Reading nanobody edits against an ester cyclase

The target is an ester cyclase from Chloroflexota, or possibly one domain of it. Its binding site, formed mostly by loops and helices, is rich in methionine and other nonpolar residues, with aspartates among them.

Target sequence: MSEENKALFRRFIDDIMKNKKIDVIDELMDANFIEHNPIQGVPPGIAGMKDLMGMFFAAFPDLDSTIDLLVAEGDLVAGRMTTTGTHTGDFMGIPATGKRVNFTETHIVRIANGKAVEHWGNQDDMAMMQQLGVIPEG

Starting nanobody sequence: EVQLVESGGGVVQPGRSLRLSCAASGFKLYGYIMHWVRQAPGKGLEWIGNILPFGFKEYNPSLKSLVTISRDDSTNTLYLQMNSLRAEDTAIYYCARLNRGTFEYAYWGKGTLVTVSS

A model of the two together, with the target as the first chain:
Amino acid sequence: MSEENKALFRRFIDDIMKNKKIDVIDELMDANFIEHNPIQGVPPGIAGMKDLMGMFFAAFPDLDSTIDLLVAEGDLVAGRMTTTGTHTGDFMGIPATGKRVNFTETHIVRIANGKAVEHWGNQDDMAMMQQLGVIPEG
Amino acid sequence: EVQLVESGGGVVQPGRSLRLSCAASGFKLYGYIMHWVRQAPGKGLEWIGNILPFGFKEYNPSLKSLVTISRDDSTNTLYLQMNSLRAEDTAIYYCARLNRGTFEYAYWGKGTLVTVSS
Repeated sequence: MSEENKALFRRFIDDIMKNKKIDVIDELMDANFIEHNPIQGVPPGIAGMKDLMGMFFAAFPDLDSTIDLLVAEGDLVAGRMTTTGTHTGDFMGIPATGKRVNFTETHIVRIANGKAVEHWGNQDDMAMMQQLGVIPEG
Repeated sequence: EVQLVESGGGVVQPGRSLRLSCAASGFKLYGYIMHWVRQAPGKGLEWIGNILPFGFKEYNPSLKSLVTISRDDSTNTLYLQMNSLRAEDTAIYYCARLNRGTFEYAYWGKGTLVTVSS
């Protein structure tokens, strides 16, 4: 069960984040999943998540995500990832800068019946925006 | 069709607060950088601030303590909260969709007039 839950998490990274198969999200996440860390300005639910992923993939066609740590206990899986890409397309109104991003993410999911039913997530948005030159480096 | 419609202007006494609205249609606000700008009578355009991806905001340093920009995605509406209004805040206020560092590809509303007077 812990290994099955880790495999679901790995499939999310492989199929969606690496291979850009956004519609796989319908197979991996429950339609009514609970999001504990909504991103400002993104609509809730799977539709909003697909919109956000589409924006990232259009802006960073070479986007890649590598799992640095993956742990599971009971019905919870927690992963830490390093995500990289080159900003070659429009990103939410920011014209392509040609700059690379390298930022970390942490995601925790609860899995039931082979689908993610809850999600907690954090992404280093400040590092990303600083690397793009959109906000000042501290 | 991209449209921006400002509202909420009017006559207000000094020291009061006012919230302006910008209703957007033809695009989703969260996919773009949005700006507030103003033009006082007989003056040039003055940038107030913007709202960036992930909710980051930048403000004109001279106005930073007096203004707050926010966004409501359910109504696709941009807001400008202005506090402690002064006579020099009398202006036409515009919301705009601008690329950072350029006015190319910009969309502007028609503006809403704010008059601060005793």

All structures and changes in binding described here are computed, and none has been checked by experiment. Residues are numbered sequentially along each chain, without an antibody numbering scheme.

In the starting binder's CDR1 loop, Y30 lies against target G41, P43 and M55, while G31 and I33 meet target G93. In CDR2, L52, P53, F54 and F56 cover a largely hydrophobic patch around target M129. Every edit is made to the binder, working from the best design so far, called the baseline.

Trial 1. Do L52W and F54L leave binding intact?

Result: No, they impair predicted binding. In the baseline, L52 rests on target V134, and F54 nestles among target I39, F56, F91, D125, M128 and M129. The variant cannot be placed reliably. Tryptophan may crowd its spot, or leucine may underfill the ring's space.

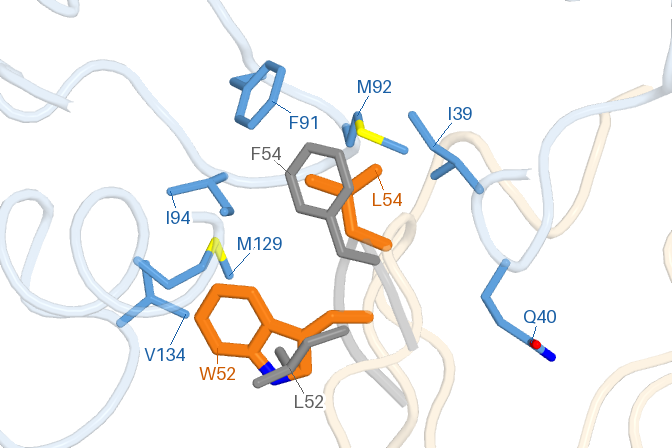
L52W and F54L overlaid on the baseline pose, with old side chains gray, new ones orange and target residues, including F91, M129 and V134, blue. In every panel, a dashed line is a polar contact in that particular model; the description keeps to bonds found in a majority of the models.

Trial 2. In which direction do G31A and R100Y push binding?

Result: Downward, by prediction. Binder G31 shares a backbone hydrogen bond with target G93, while R100 in CDR3 has no steady partner. With no dependable model of the new complex, the contacts do not explain the drop.

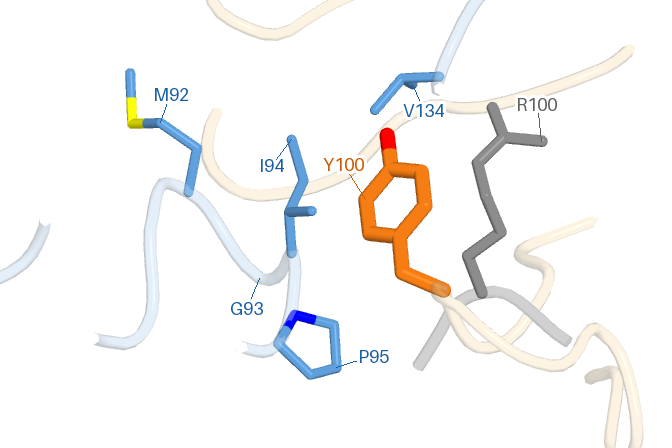
R100Y with target G93, I94 and P95.

Trial 3. Is binding lower or higher after Y30L and Y32E?

Result: Lower in the model, with the binder's placement uncertain. Leucine cannot make Y30's hydrogen bond to target D51. Glutamate puts a charge where Y32 grazes target M92 and G93. Either could be costly.

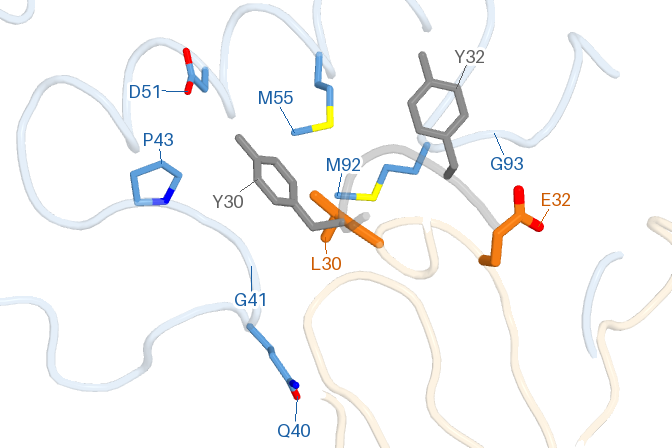
Y30L and Y32E with target P43, D51, M55 and M92.

Trial 4. Following Y32F and M34P, how does the binder compare with the baseline?

Result: It is predicted to bind far better, and both edits carry forward. Like the tyrosine, F32 only grazes target M92 and G93, and position 34 has no steady contact before or after. Binder Y30, however, gains packing against target V42. The pair may reshape or stiffen CDR1, though neither edit can take the credit alone.

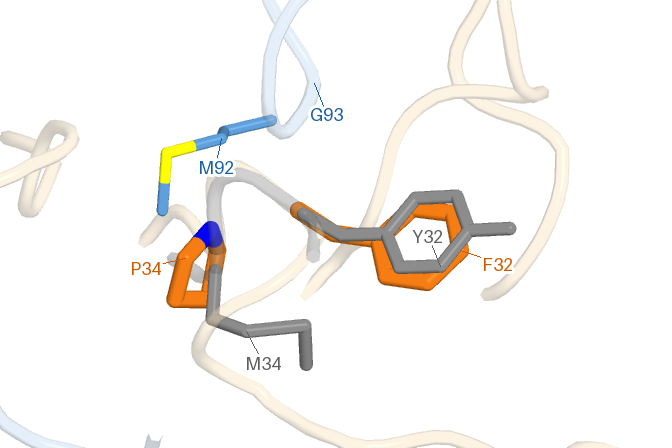
Y32F and M34P with target M92 and G93.

Trial 5. Are L52W and E58L harmful or helpful to the complex?

Result: Very harmful, the prediction says, and no clear binding arrangement emerges. In the baseline, L52 presses against target V134 and E58 skims it. Both variants carrying W52 fare poorly, hinting at limited room, but each has a second edit.

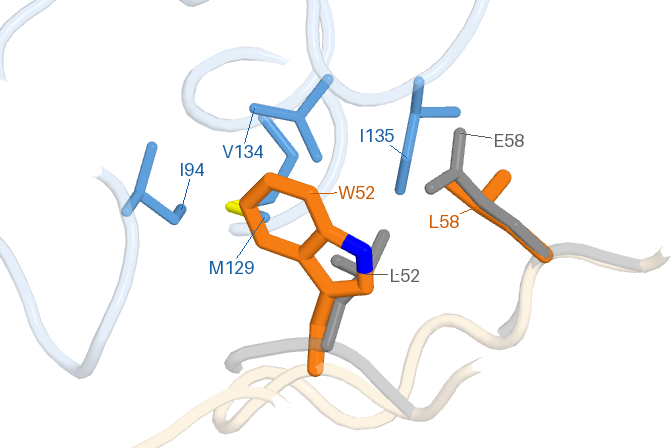
L52W and E58L overlaid on the baseline pose, with target I94, V134 and I135.

Trial 6. Do F56D and T102Y damage binding?

Result: They do; modelled binding suffers greatly. Binder F56 lies across target D125, M126, M129 and I135, whereas T102 just reaches target P95. The new contacts are uncertain, but aspartate plausibly gives up hydrophobic packing and repels target D125.

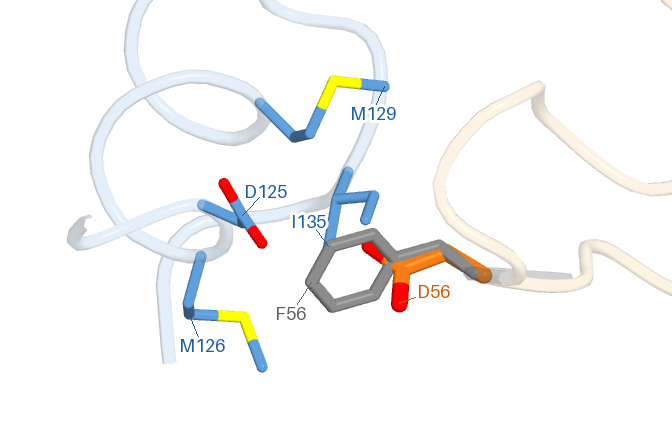
F56D overlaid on the baseline pose, with target D125, M126, M129 and I135.

Trial 7. Does T102M leave binding intact?

Result: Yes, predicted binding is essentially untouched, and the edit is not kept. Either side chain only brushes target P95, suggesting a peripheral position. Packing of binder Y30 on target V42 and of binder R100 on target D90 disappears at little apparent cost.

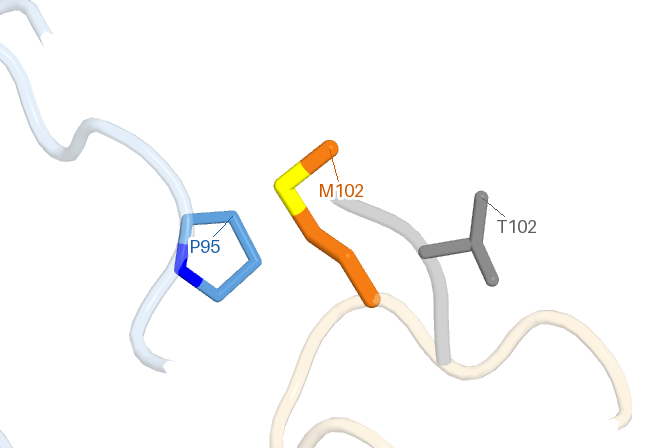
T102M beside target P95, with the baseline overlaid on the variant's pose.

Trial 8. In which direction do G31Y and F54Y push binding?

Result: Steeply downward in the prediction, leaving no trustworthy pose. Binder F54 sits against target F91, D125, M128 and M129, mostly nonpolar surroundings where an added hydroxyl may fit badly. A bulky ring at binder position 31 might also disturb the backbone bond to target G93.

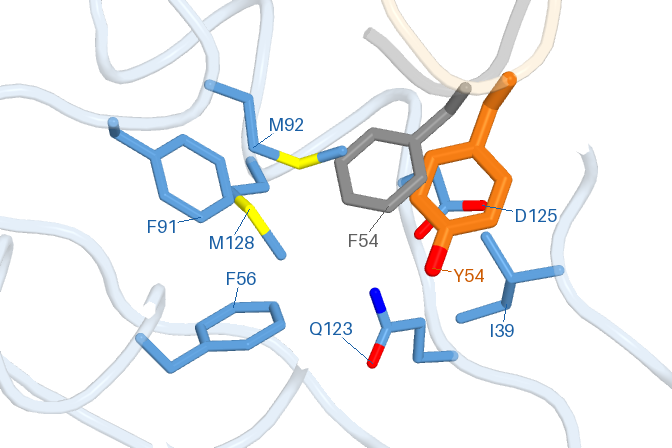
F54Y overlaid on the baseline pose, with target I39, F56, F91 and M128.

Trial 9. Is binding lower or higher after G31R?

Result: Higher, as computed, and R31 joins the baseline. Arginine keeps the backbone bond to target G93, forms a salt bridge with target D51 and packs against target M55, although binder R100 loses contact with target D90. A long side chain with a positive tip seems to suit this neighboring methionine and aspartate.

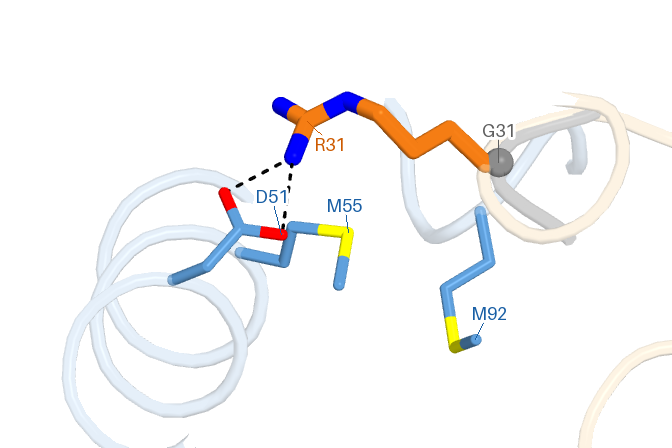
G31R with target D51, M55 and M92.

Trial 10. Following P53N and F54R, how does the binder compare with the baseline?

Result: It is expected to bind far worse, and its placement is unresolved. Binder P53 normally fits against target M92, I94 and M129, beside the pocket holding F54. Burying an amide and a charge among these greasy side chains is probably unfavorable.

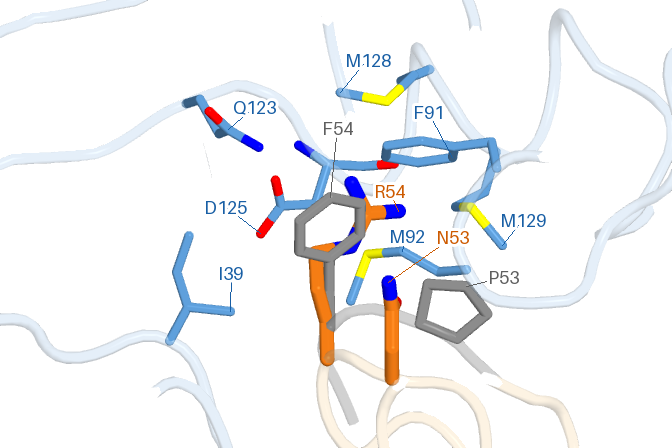
P53N and F54R overlaid on the baseline pose, with target F91, M92 and M129.

Trial 11. Is F32M harmful or helpful to the complex?

Result: Neither; it is roughly neutral in the model, so F32 stays. Methionine packs against target G93, which the ring only skims, while binder framework residue D73 loses its hydrogen bond to the backbone of target G41. These changes may offset each other.

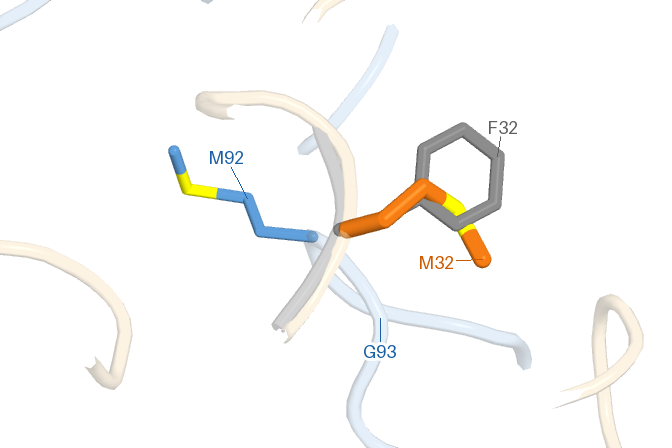
F32M with target M92 and G93.

Trial 12. Do Y30S and I33A damage binding?

Result: They do; predicted binding suffers badly. Binder Y30 covers target G41, V42, P43 and M55 and bonds to target D51, while binder I33 leans on target G93 and I94. The variant has no reliable pose, but its shorter side chains likely leave these surfaces uncovered.

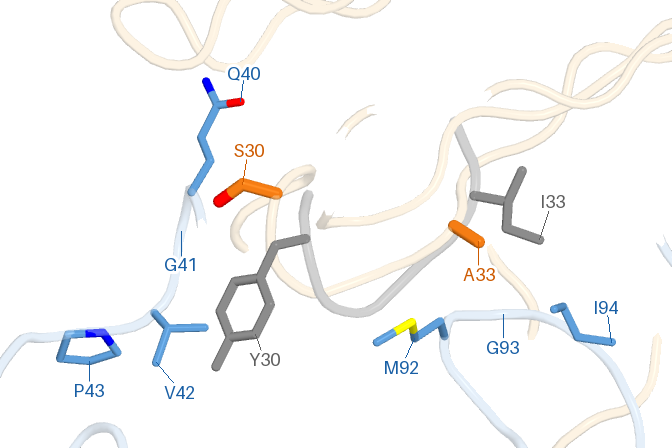
Y30S and I33A with target G41, P43, G93 and I94.

Trial 13. Do F54H and F56M leave binding intact?

Result: No, they severely impair computed binding, and the new contacts cannot be assigned. Both original rings press on target D125 and M129. Histidine is smaller and more polar, and methionine is more flexible, so either may fill the patch less well.

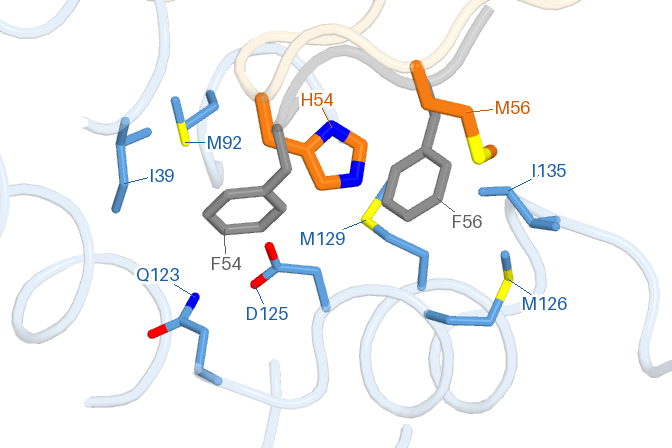
F54H and F56M overlaid on the baseline pose, with target I39, D125, M126 and M129.

Trial 14. In which direction do F32L and G55N push binding?

Result: Upward, by prediction, and both enter the baseline. Binder position 32 still only grazes target M92 and G93, as position 55 does target Q40. Yet binder Y30 and F54 gain backbone hydrogen bonds to Q40, and Y30 also packs against it. Binder R31 and D73 lose their hydrogen bonds to target G93 and G41, respectively. The loops may settle differently, though the two edits' shares cannot be separated.

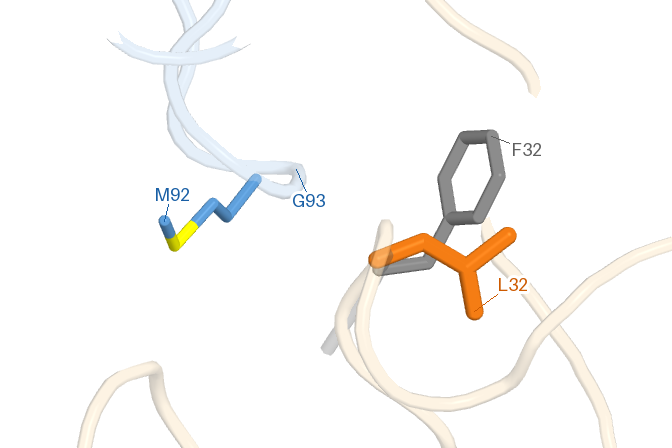
F32L with target M92 and G93.

Trial 15. Is binding lower or higher after Y30N and R100N?

Result: Far lower in the model, with no convincing placement. Binder Y30 spans target Q40 through P43 and M55 and bonds to target D51, whereas binder R100 has no steady partner. Losing tyrosine's ring and reach is the likelier cause.

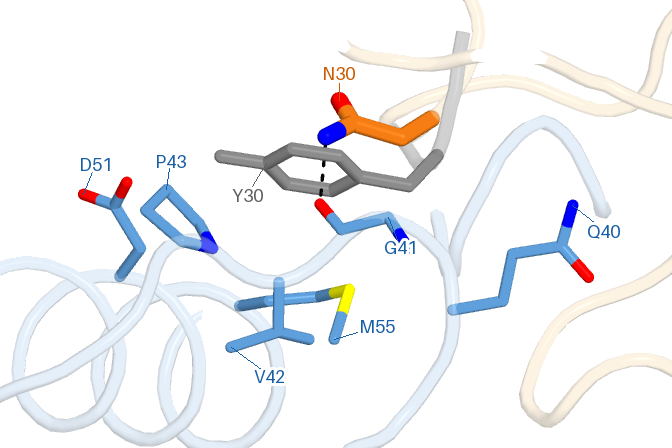
Y30N with target Q40, P43, D51 and M55.

The best design overall comes from trial 14. It carries G31R, Y32L, M34P and G55N and is predicted to bind far better than the start, with a confidently modelled interface.

Final sequence: EVQLVESGGGVVQPGRSLRLSCAASGFKLYRLIPHWVRQAPGKGLEWIGNILPFNFKEYNPSLKSLVTISRDDSTNTLYLQMNSLRAEDTAIYYCARLNRGTFEYAYWGKGTLVTVSS

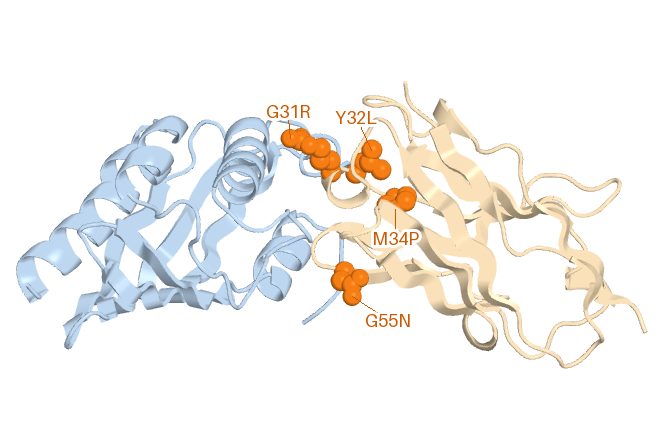
The whole final complex, with the target pale blue, the binder pale orange and side chains that differ from the start as orange spheres.

For this target, the predictions favor a hydrophobic CDR2, with L52, P53, F54 and F56 covering the methionine-rich patch. In CDR1 they favor tyrosine at 30 and arginine at 31, both engaging target D51 and M55, and isoleucine at 33 against target I94. Binder position 32 accepts several nonpolar side chains, while P34 and N55 are each supported only as part of a pair. The predictions disfavor variants that shrink binder Y30 or I33, enlarge L52, make position 53 polar or replace either CDR2 phenylalanine, although all of these cautions rest on paired edits.